Antibody Fv design against a DUF503 domain-containing protein from Thermotogota bacterium

Target sequence: MWGVSMALGYGTLQLRLFGISSLKEKRSITKSLLNDIRKRFNVSVIESGSNDSKLILEISYAIVARTRAEVDSISDSLVRFIEDFKGYQIVSERRESW

Starting Fv, numbered sequentially along each chain: VH: QVQLQQSGADLVRPGASVKLSCTASGFSPNDNVSHWVKQRPEQGLEWIGRINLLTGKTKYAPKFQDKATLTADTSSNTAYLQLSSLTSEDTAVYYCGRLHEIPSWGQGTTLTVSS VL: DIVMTQSQKLMSTSVGDRVSITCKASQIVYPSLAWYQQKPGQSPKPLIYLASDRHTGVPDRFTGSGSGTDFTLTINNVQSDDLADYFCLQEFSRPLTFGAGTKLELK

Computed backbone of the complex, before any changes:
Amino acid sequence: MWGVSMALGYGTLQLRLFGISSLKEKRSITKSLLNDIRKRFNVSVIESGSNDSKLILEISYAIVARTRAEVDSISDSLVRFIEDFKGYQIVSERRESW
Amino acid sequence: QVQLQQSGADLVRPGASVKLSCTASGFSPNDNVSHWVKQRPEQGLEWIGRINLLTGKTKYAPKFQDKATLTADTSSNTAYLQLSSLTSEDTAVYYCGRLHEIPSWGQGTTLTVSS
Amino acid sequence: DIVMTQSQKLMSTSVGDRVSITCKASQIVYPSLAWYQQKPGQSPKPLIYLASDRHTGVPDRFTGSGSGTDFTLTINNVQSDDLADYFCLQEFSRPLTFGAGTKLELK
Repeated sequence: MWGVSMALGYGTLQLRLFGISSLKEKRSITKSLLNDIRKRFNVSVIESGSNDSKLILEISYAIVARTRAEVDSISDSLVRFIEDFKGYQIVSERRESW
Repeated sequence: QVQLQQSGADLVRPGASVKLSCTASGFSPNDNVSHWVKQRPEQGLEWIGRINLLTGKTKYAPKFQDKATLTADTSSNTAYLQLSSLTSEDTAVYYCGRLHEIPSWGQGTTLTVSS
Repeated sequence: DIVMTQSQKLMSTSVGDRVSITCKASQIVYPSLAWYQQKPGQSPKPLIYLASDRHTGVPDRFTGSGSGTDFTLTINNVQSDDLADYFCLQEFSRPLTFGAGTKLELK
């Protein structure tokens, strides 16, 4: 087992979008959201699916931290950020850590 | 830009309940989370909670969990703050706001609780 | 709850001066720190988000800085229109919490 002082995590969120009239508008909103996440959290994040949907935005992120508790805390903070400051509905969340 | 119009000032008796409103106008497709803040001169600004206007889901600061109830009417783009069992401690200015990347605050509603 | 401390309650200054208003969090909140201006009888006006980014329309004489737990709002070339209360807000975790404010007044 690699270093016991290190943990990895990733997660996937499916976000329901509201009031999106075009895929161009979706791409703009997606770029803005990913930039906001990168500014606030030390994570690697991408759009990971549903690219042609105006209703669903799927994003995936990866975390490295010292402990699994820290990975989970960062994941929780990212979910809170979306719930408290973005108008998206989280329709699914999956995460894993080691 | 979203503009927020709050209900007018209110004078109420202790023990009563009051429902304050906050109506949004303008367009922002991702601006659906309404926050509420209480301001008193000696205690400053206190976050009450927030509501998602589309889903109705709420979160409250612990000290307001038994005092405040947030509801919404999506058809009128209006958020409501209901305060129950009013005391003099509830005398304050109440703001609604959006704390998105372009924040917007309502004009405030002055609530006075007086015997 | 995260406690936001603004150690200076009142600061006296002169037009043209440079002032620095501090805000300290009881735990790490960077970069989720905002600064607001409020004048009597008015709603809070946003100045800074993400610790250092100015909102649209805010003069560039307002500068936010800091990291971790320690944050500063700097006002260069103070104008009479800048006389107001200034407070910080952490947006890192629930409940959202505000500093008690720093009042800026002219000598």

Nothing was measured in the lab, so every structure and outcome here is a computed prediction.

In round 1, VH H35M in CDR-H1 was predicted to strongly disfavor binding. The histidine had rested against target D84 and hydrogen-bonded to its backbone. Methionine cannot readily replace that bond, which may explain the loss, but the variant gave no reliable pose to inspect. The starting design remained the parent.

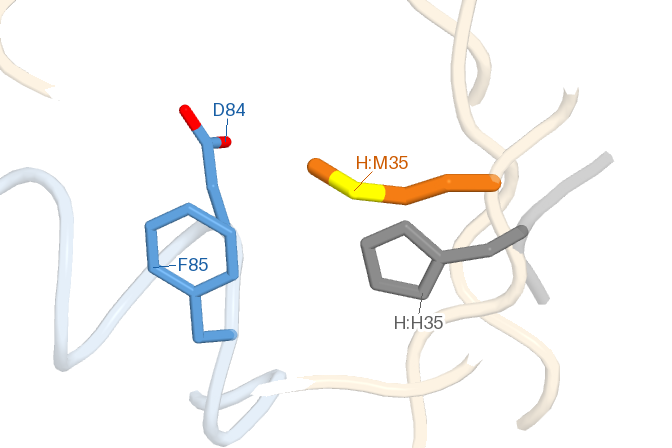
VH H35M near target D84 and F85, with the old side chain gray, the new one orange and target residues blue. Only one of the repeated predictions is pictured each time, with dashes for its possible hydrogen bonds; the discussion ignores those that don't recur across predictions.

Predicted affinity for the round 2 variant, VL F92W in CDR-L3, went up. Phenylalanine had only grazed target S77 and R80. Tryptophan lay against target F41, I74 and S77, and backbone hydrogen bonds formed with S77 and R80. Its larger ring probably covered this partly hydrophobic patch better. VH E101 also gained a salt bridge to target K39, and the variant became the parent.

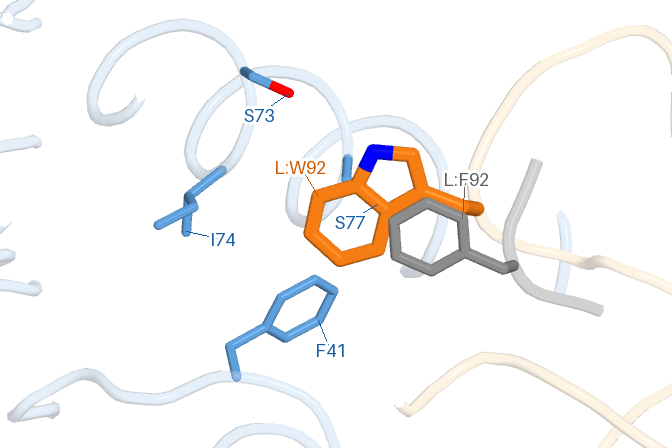
VL F92W with target F41, S73, I74 and S77.

With VH E101I in round 3, modelled recognition of the target was poorer. This CDR-H3 glutamate had sat near the like charge of target D36 while pairing with target K39. Isoleucine removed the repulsion and touched D36, but gave up the salt bridge, apparently the more valuable interaction. The glutamate stayed.

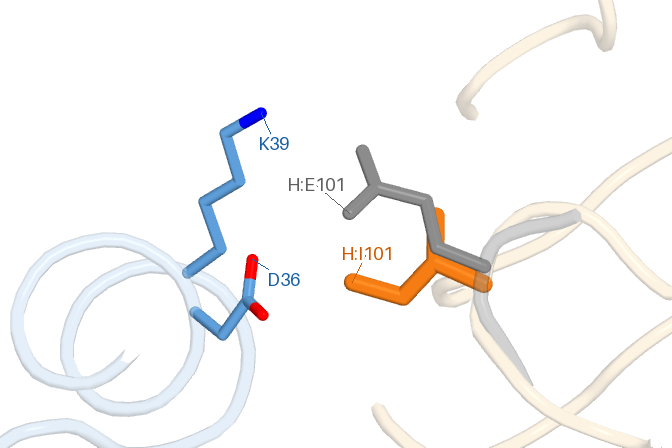
VH E101I with target D36 and K39.

Round 4 introduced VL P31A in CDR-L1, which was predicted to favor binding. Proline had leaned on target R40, whereas alanine made no consistent contact. Next door, VL Y30 gained a hydrogen bond to target E70, so removing the rigid proline may have let the loop settle differently. The mutation was carried forward.

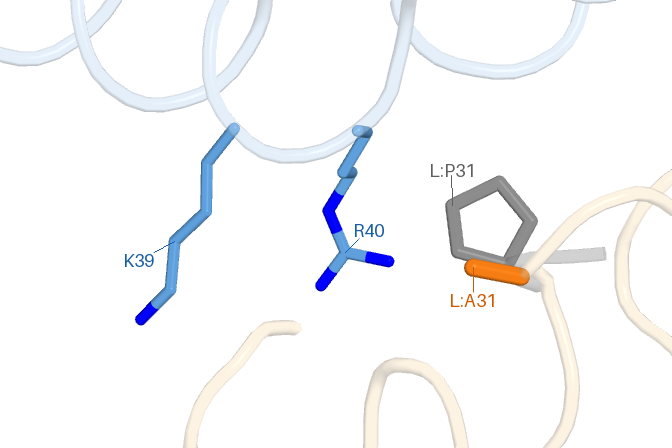
VL P31A with target K39 and R40.

Computed affinity for VL W92F, the reversion in round 5, went down. Phenylalanine kept the backbone hydrogen bonds to target S77 and R80 and still touched S77, but no longer reached F41 or I74. This suggested that tryptophan's advantage over phenylalanine lay in that extra hydrophobic contact. It was retained.

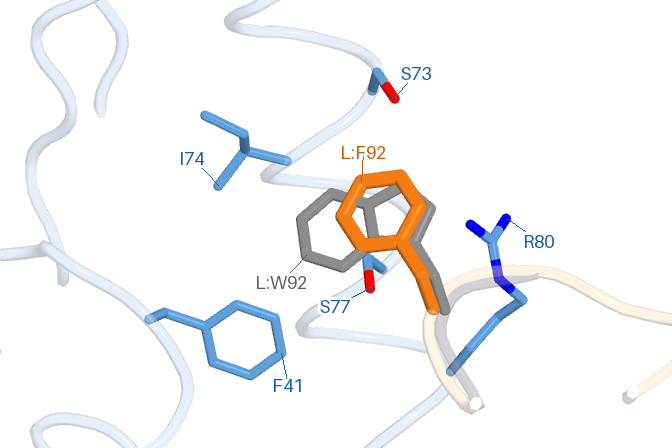
VL W92F with target F41, S73, I74, S77 and R80.

In the VL R94Y variant of round 6, predicted recognition was far poorer. The CDR-L3 arginine had formed salt bridges with target E83 and D84. Tyrosine contacted target R80 and hydrogen-bonded to D84, but offered no charge to the acidic pair. Hydrogen bonds from VH H35 and VH N52 to the target backbone also disappeared, as did the contact of VH L54 with target F18. The parent was unchanged.

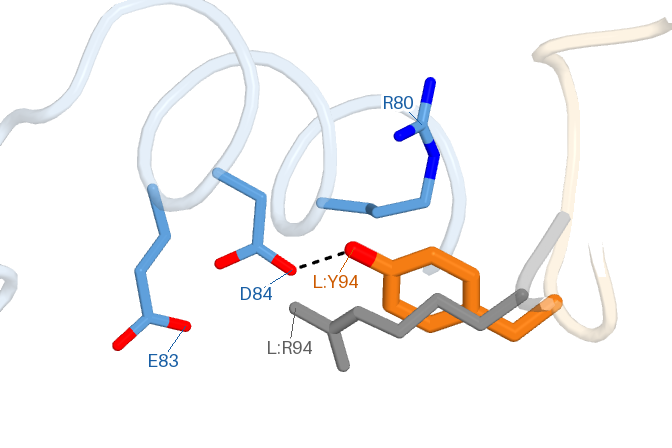
VL R94Y with target R80, E83 and D84.

VL Y30S, in round 7, was predicted to weigh heavily against binding. The CDR-L1 tyrosine had hydrogen-bonded to target E70 and rested on target I74, while serine only brushed target R40. It was probably too short to replace either the ring's packing or the hydroxyl's reach, and was dropped.

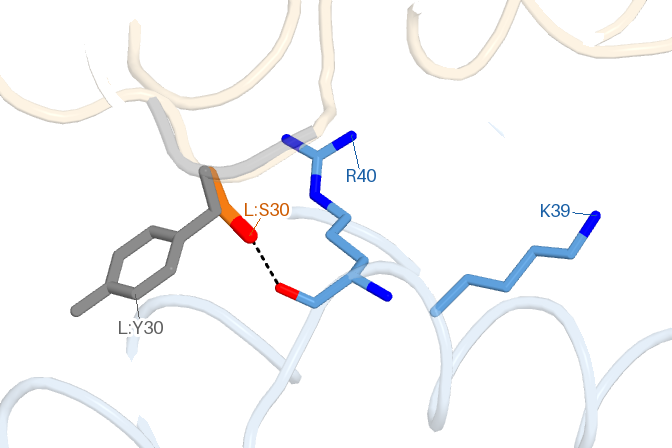
VL Y30S with target K39 and R40, the old binder overlaid on the new pose.

Predicted affinity for VL Y49K in round 8 stayed about the same. This framework tyrosine had made only glancing contact with target K39 and R40. Lysine made no lasting contact, so there was apparently little to lose, even with a positive charge placed near two basic residues. It was not adopted.

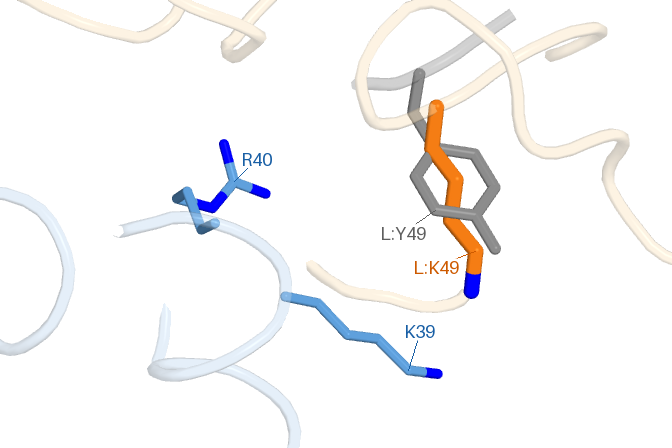
VL Y49K with target K39 and R40.

With VL Y49W in round 9, modelled recognition was essentially intact. The larger ring did lie against target K39, but brought no clear benefit. Together with the lysine result, this suggested a tolerant position at the interface edge. The parent kept its tyrosine.

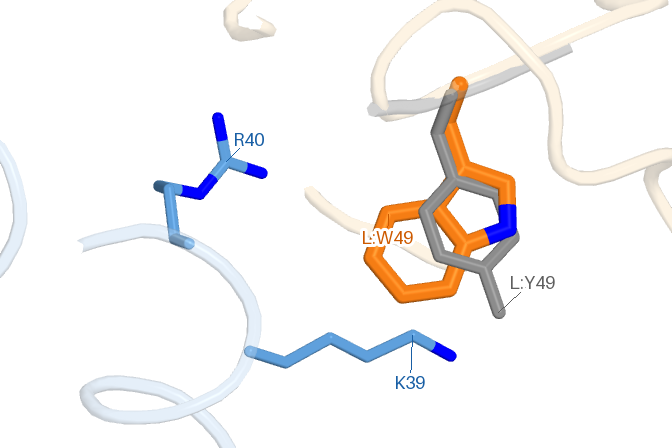
VL Y49W with target K39 and R40.

Round 10 combined VH H100E + VL A31P, and the pair was predicted to favor binding. In CDR-H3, histidine had scarcely reached target F85. Glutamate packed against target R40, F81 and F85 and formed a salt bridge with R40, a plausible fit for a site that mixes aromatic rings with a positive charge. The restored proline again touched R40. VL S93 gained a hydrogen bond to target R80, while VL W92 lost its backbone bond to R80 and VL Y30 its bond to target E70. The round did not separate the two mutations, and both entered the parent.

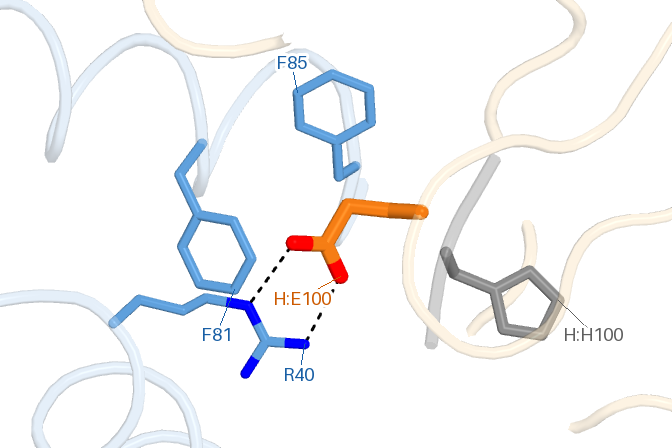
VH H100E with target R40, F81 and F85.

Computed affinity for the round 11 variant, VH T55V in CDR-H2, was about the same. Valine resembles threonine in shape and covered the same target residues, F18 and Q89, so the hydroxyl appeared dispensable. A hydrogen bond that the parent had made between VL Y49 and target K39 vanished without evident cost. Threonine was kept.

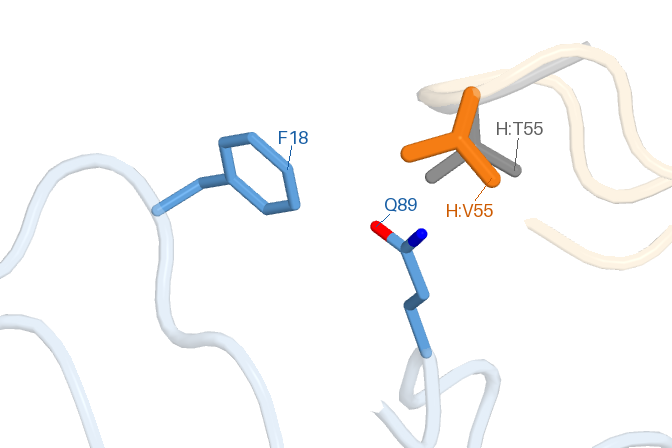
VH T55V with target F18 and Q89.

In round 12, with VH E100G, predicted recognition was poorer. Glycine lost the salt bridge to target R40 and nearly all the packing around target F81 and F85. VL E91 paired with R40 instead, but evidently did not compensate. This supported keeping the glutamate, although it could not distinguish the roles of charge, packing and loop flexibility.

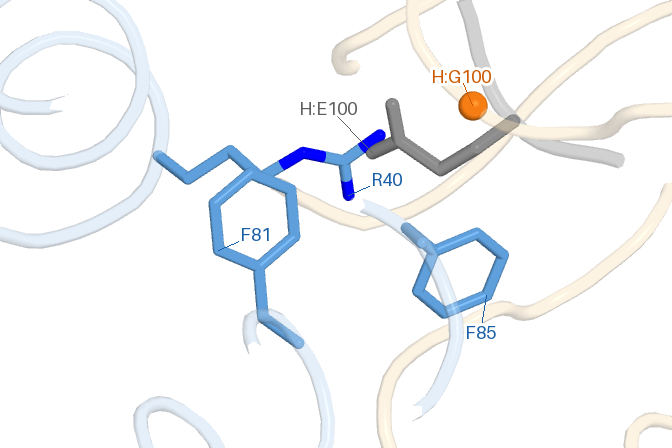
VH E100G with target R40, F81 and F85.

VH H35W + VH N52T, in round 13, was predicted to disfavor binding sharply. In the parent, the histidine bonded to the backbone of target D84 and touched D84 and F85, while the CDR-H2 asparagine bonded to the backbone of target G87. Tryptophan may have been too bulky and threonine too short, but no dependable pose emerged and neither mutation could be blamed alone. Both were discarded.

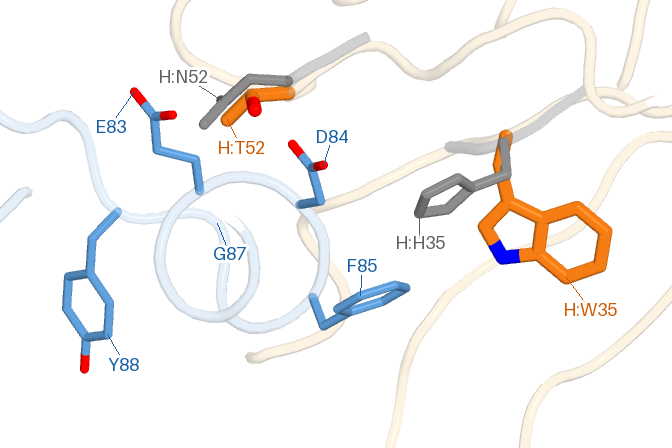
VH H35W + VH N52T with target E83, D84, F85, G87 and Y88, the variant overlaid on the earlier design's pose.

Predicted affinity for VL Y49W + VL R94M in round 14 fell steeply. At VL 49, tryptophan only skimmed target K39 and R40 where tyrosine had bonded to K39. At VL 94, methionine touched target D84 and F85 but could not form the salt bridges to E83 and D84. The pose shifted, and VH H35 lost its bond to the D84 backbone. Because VL Y49W alone had been neutral in an earlier parent, losing the arginine was the likelier cause. Neither mutation was kept.

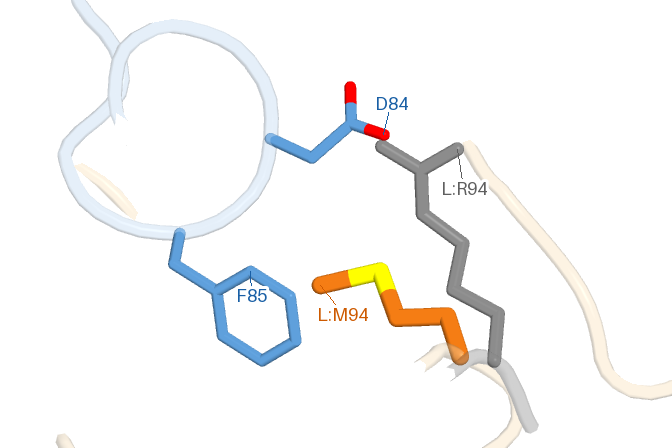
VL R94M with target D84 and F85, the old binder overlaid on the new pose.

In the round 15 variant, VH T55I + VL W92T, modelled recognition was about intact. Isoleucine preserved the contacts with target F18 and Q89. At VL 92, threonine gave up target F41 and I74, but touched D76 and S77, hydrogen-bonded to S77 and restored a backbone bond to R80. VL I28 gained contacts with target A69 and S73, while VH E100 lost its salt bridge to target R40. These exchanges may have balanced out, so tryptophan was not the only workable residue, at least alongside VH T55I. The parent stood.

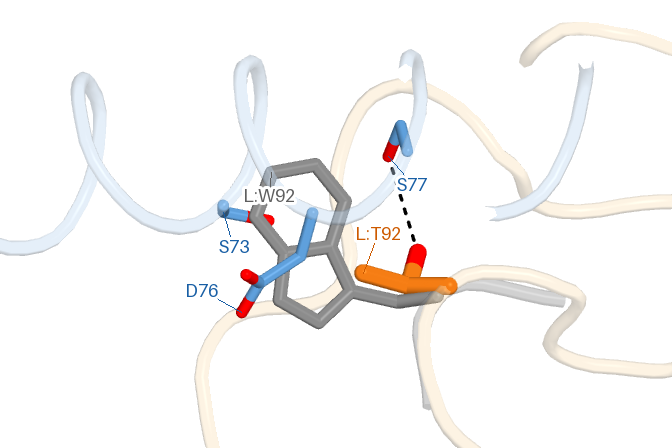
VL W92T with target S73, D76 and S77, the old binder overlaid on the new pose.

VL R94T, in round 16, was predicted to strongly disfavor binding. Threonine touched and hydrogen-bonded to target D84, but the salt bridges to E83 and D84 were gone. Again the pose shifted and VH H35 lost its backbone bond to D84. Aromatic, hydrophobic and small polar replacements had now all fared badly, suggesting that arginine's charge and reach helped hold the Fv in place. The mutation was rejected.

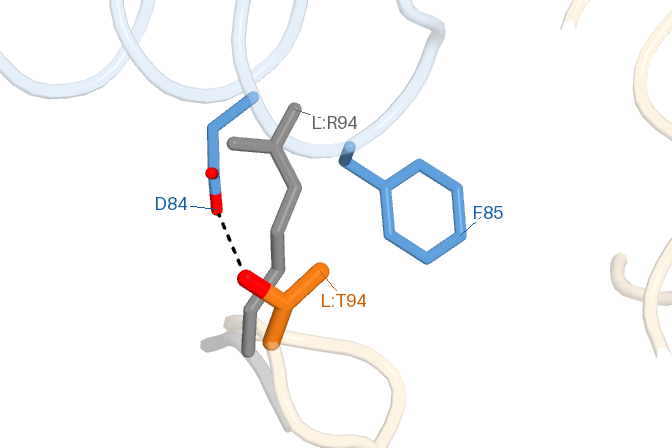
VL R94T with target D84 and F85, the old binder overlaid on the new pose.

The best design was the parent from round 10. With VL 31 back to proline, it differed from the start only by VH H100E + VL F92W. Its interface was modelled with confidence, and its predicted binding was far better than the starting design's.

Final sequence: VH: QVQLQQSGADLVRPGASVKLSCTASGFSPNDNVSHWVKQRPEQGLEWIGRINLLTGKTKYAPKFQDKATLTADTSSNTAYLQLSSLTSEDTAVYYCGRLEEIPSWGQGTTLTVSS VL: DIVMTQSQKLMSTSVGDRVSITCKASQIVYPSLAWYQQKPGQSPKPLIYLASDRHTGVPDRFTGSGSGTDFTLTINNVQSDDLADYFCLQEWSRPLTFGAGTKLELK

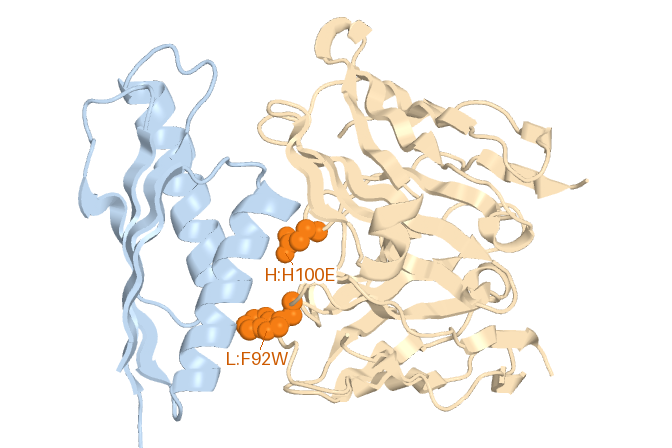
The final complex, with the target pale blue, the binder pale orange and side chains that differ from the start as orange spheres.

The predictions favor a binder that meets the target's charged helical residues with opposite charges. At target E83 and D84, they favor arginine at VL 94 and histidine at VH 35 bonding to the D84 backbone, with VH R50 adding another salt bridge. At target K39 and R40, they favor glutamates at VH 100 and VH 101, the former also packing against target F81 and F85. Tryptophan at VL 92 suits the patch around target F41 and I74 better than phenylalanine does, though a threonine variant held level through different contacts.

VL 49 and VH 55 appear tolerant, with no predicted gain from the residues tried, and alanine at VL 31 helped in one parent but was never tested alongside VH E100. The predictions argue most strongly against an uncharged residue at VL 94, replacing VH H35, or shrinking VL Y30, though that tyrosine was tested only while it bonded to target E70. They also disfavor removing either CDR-H3 glutamate, even to relieve a nearby like charge.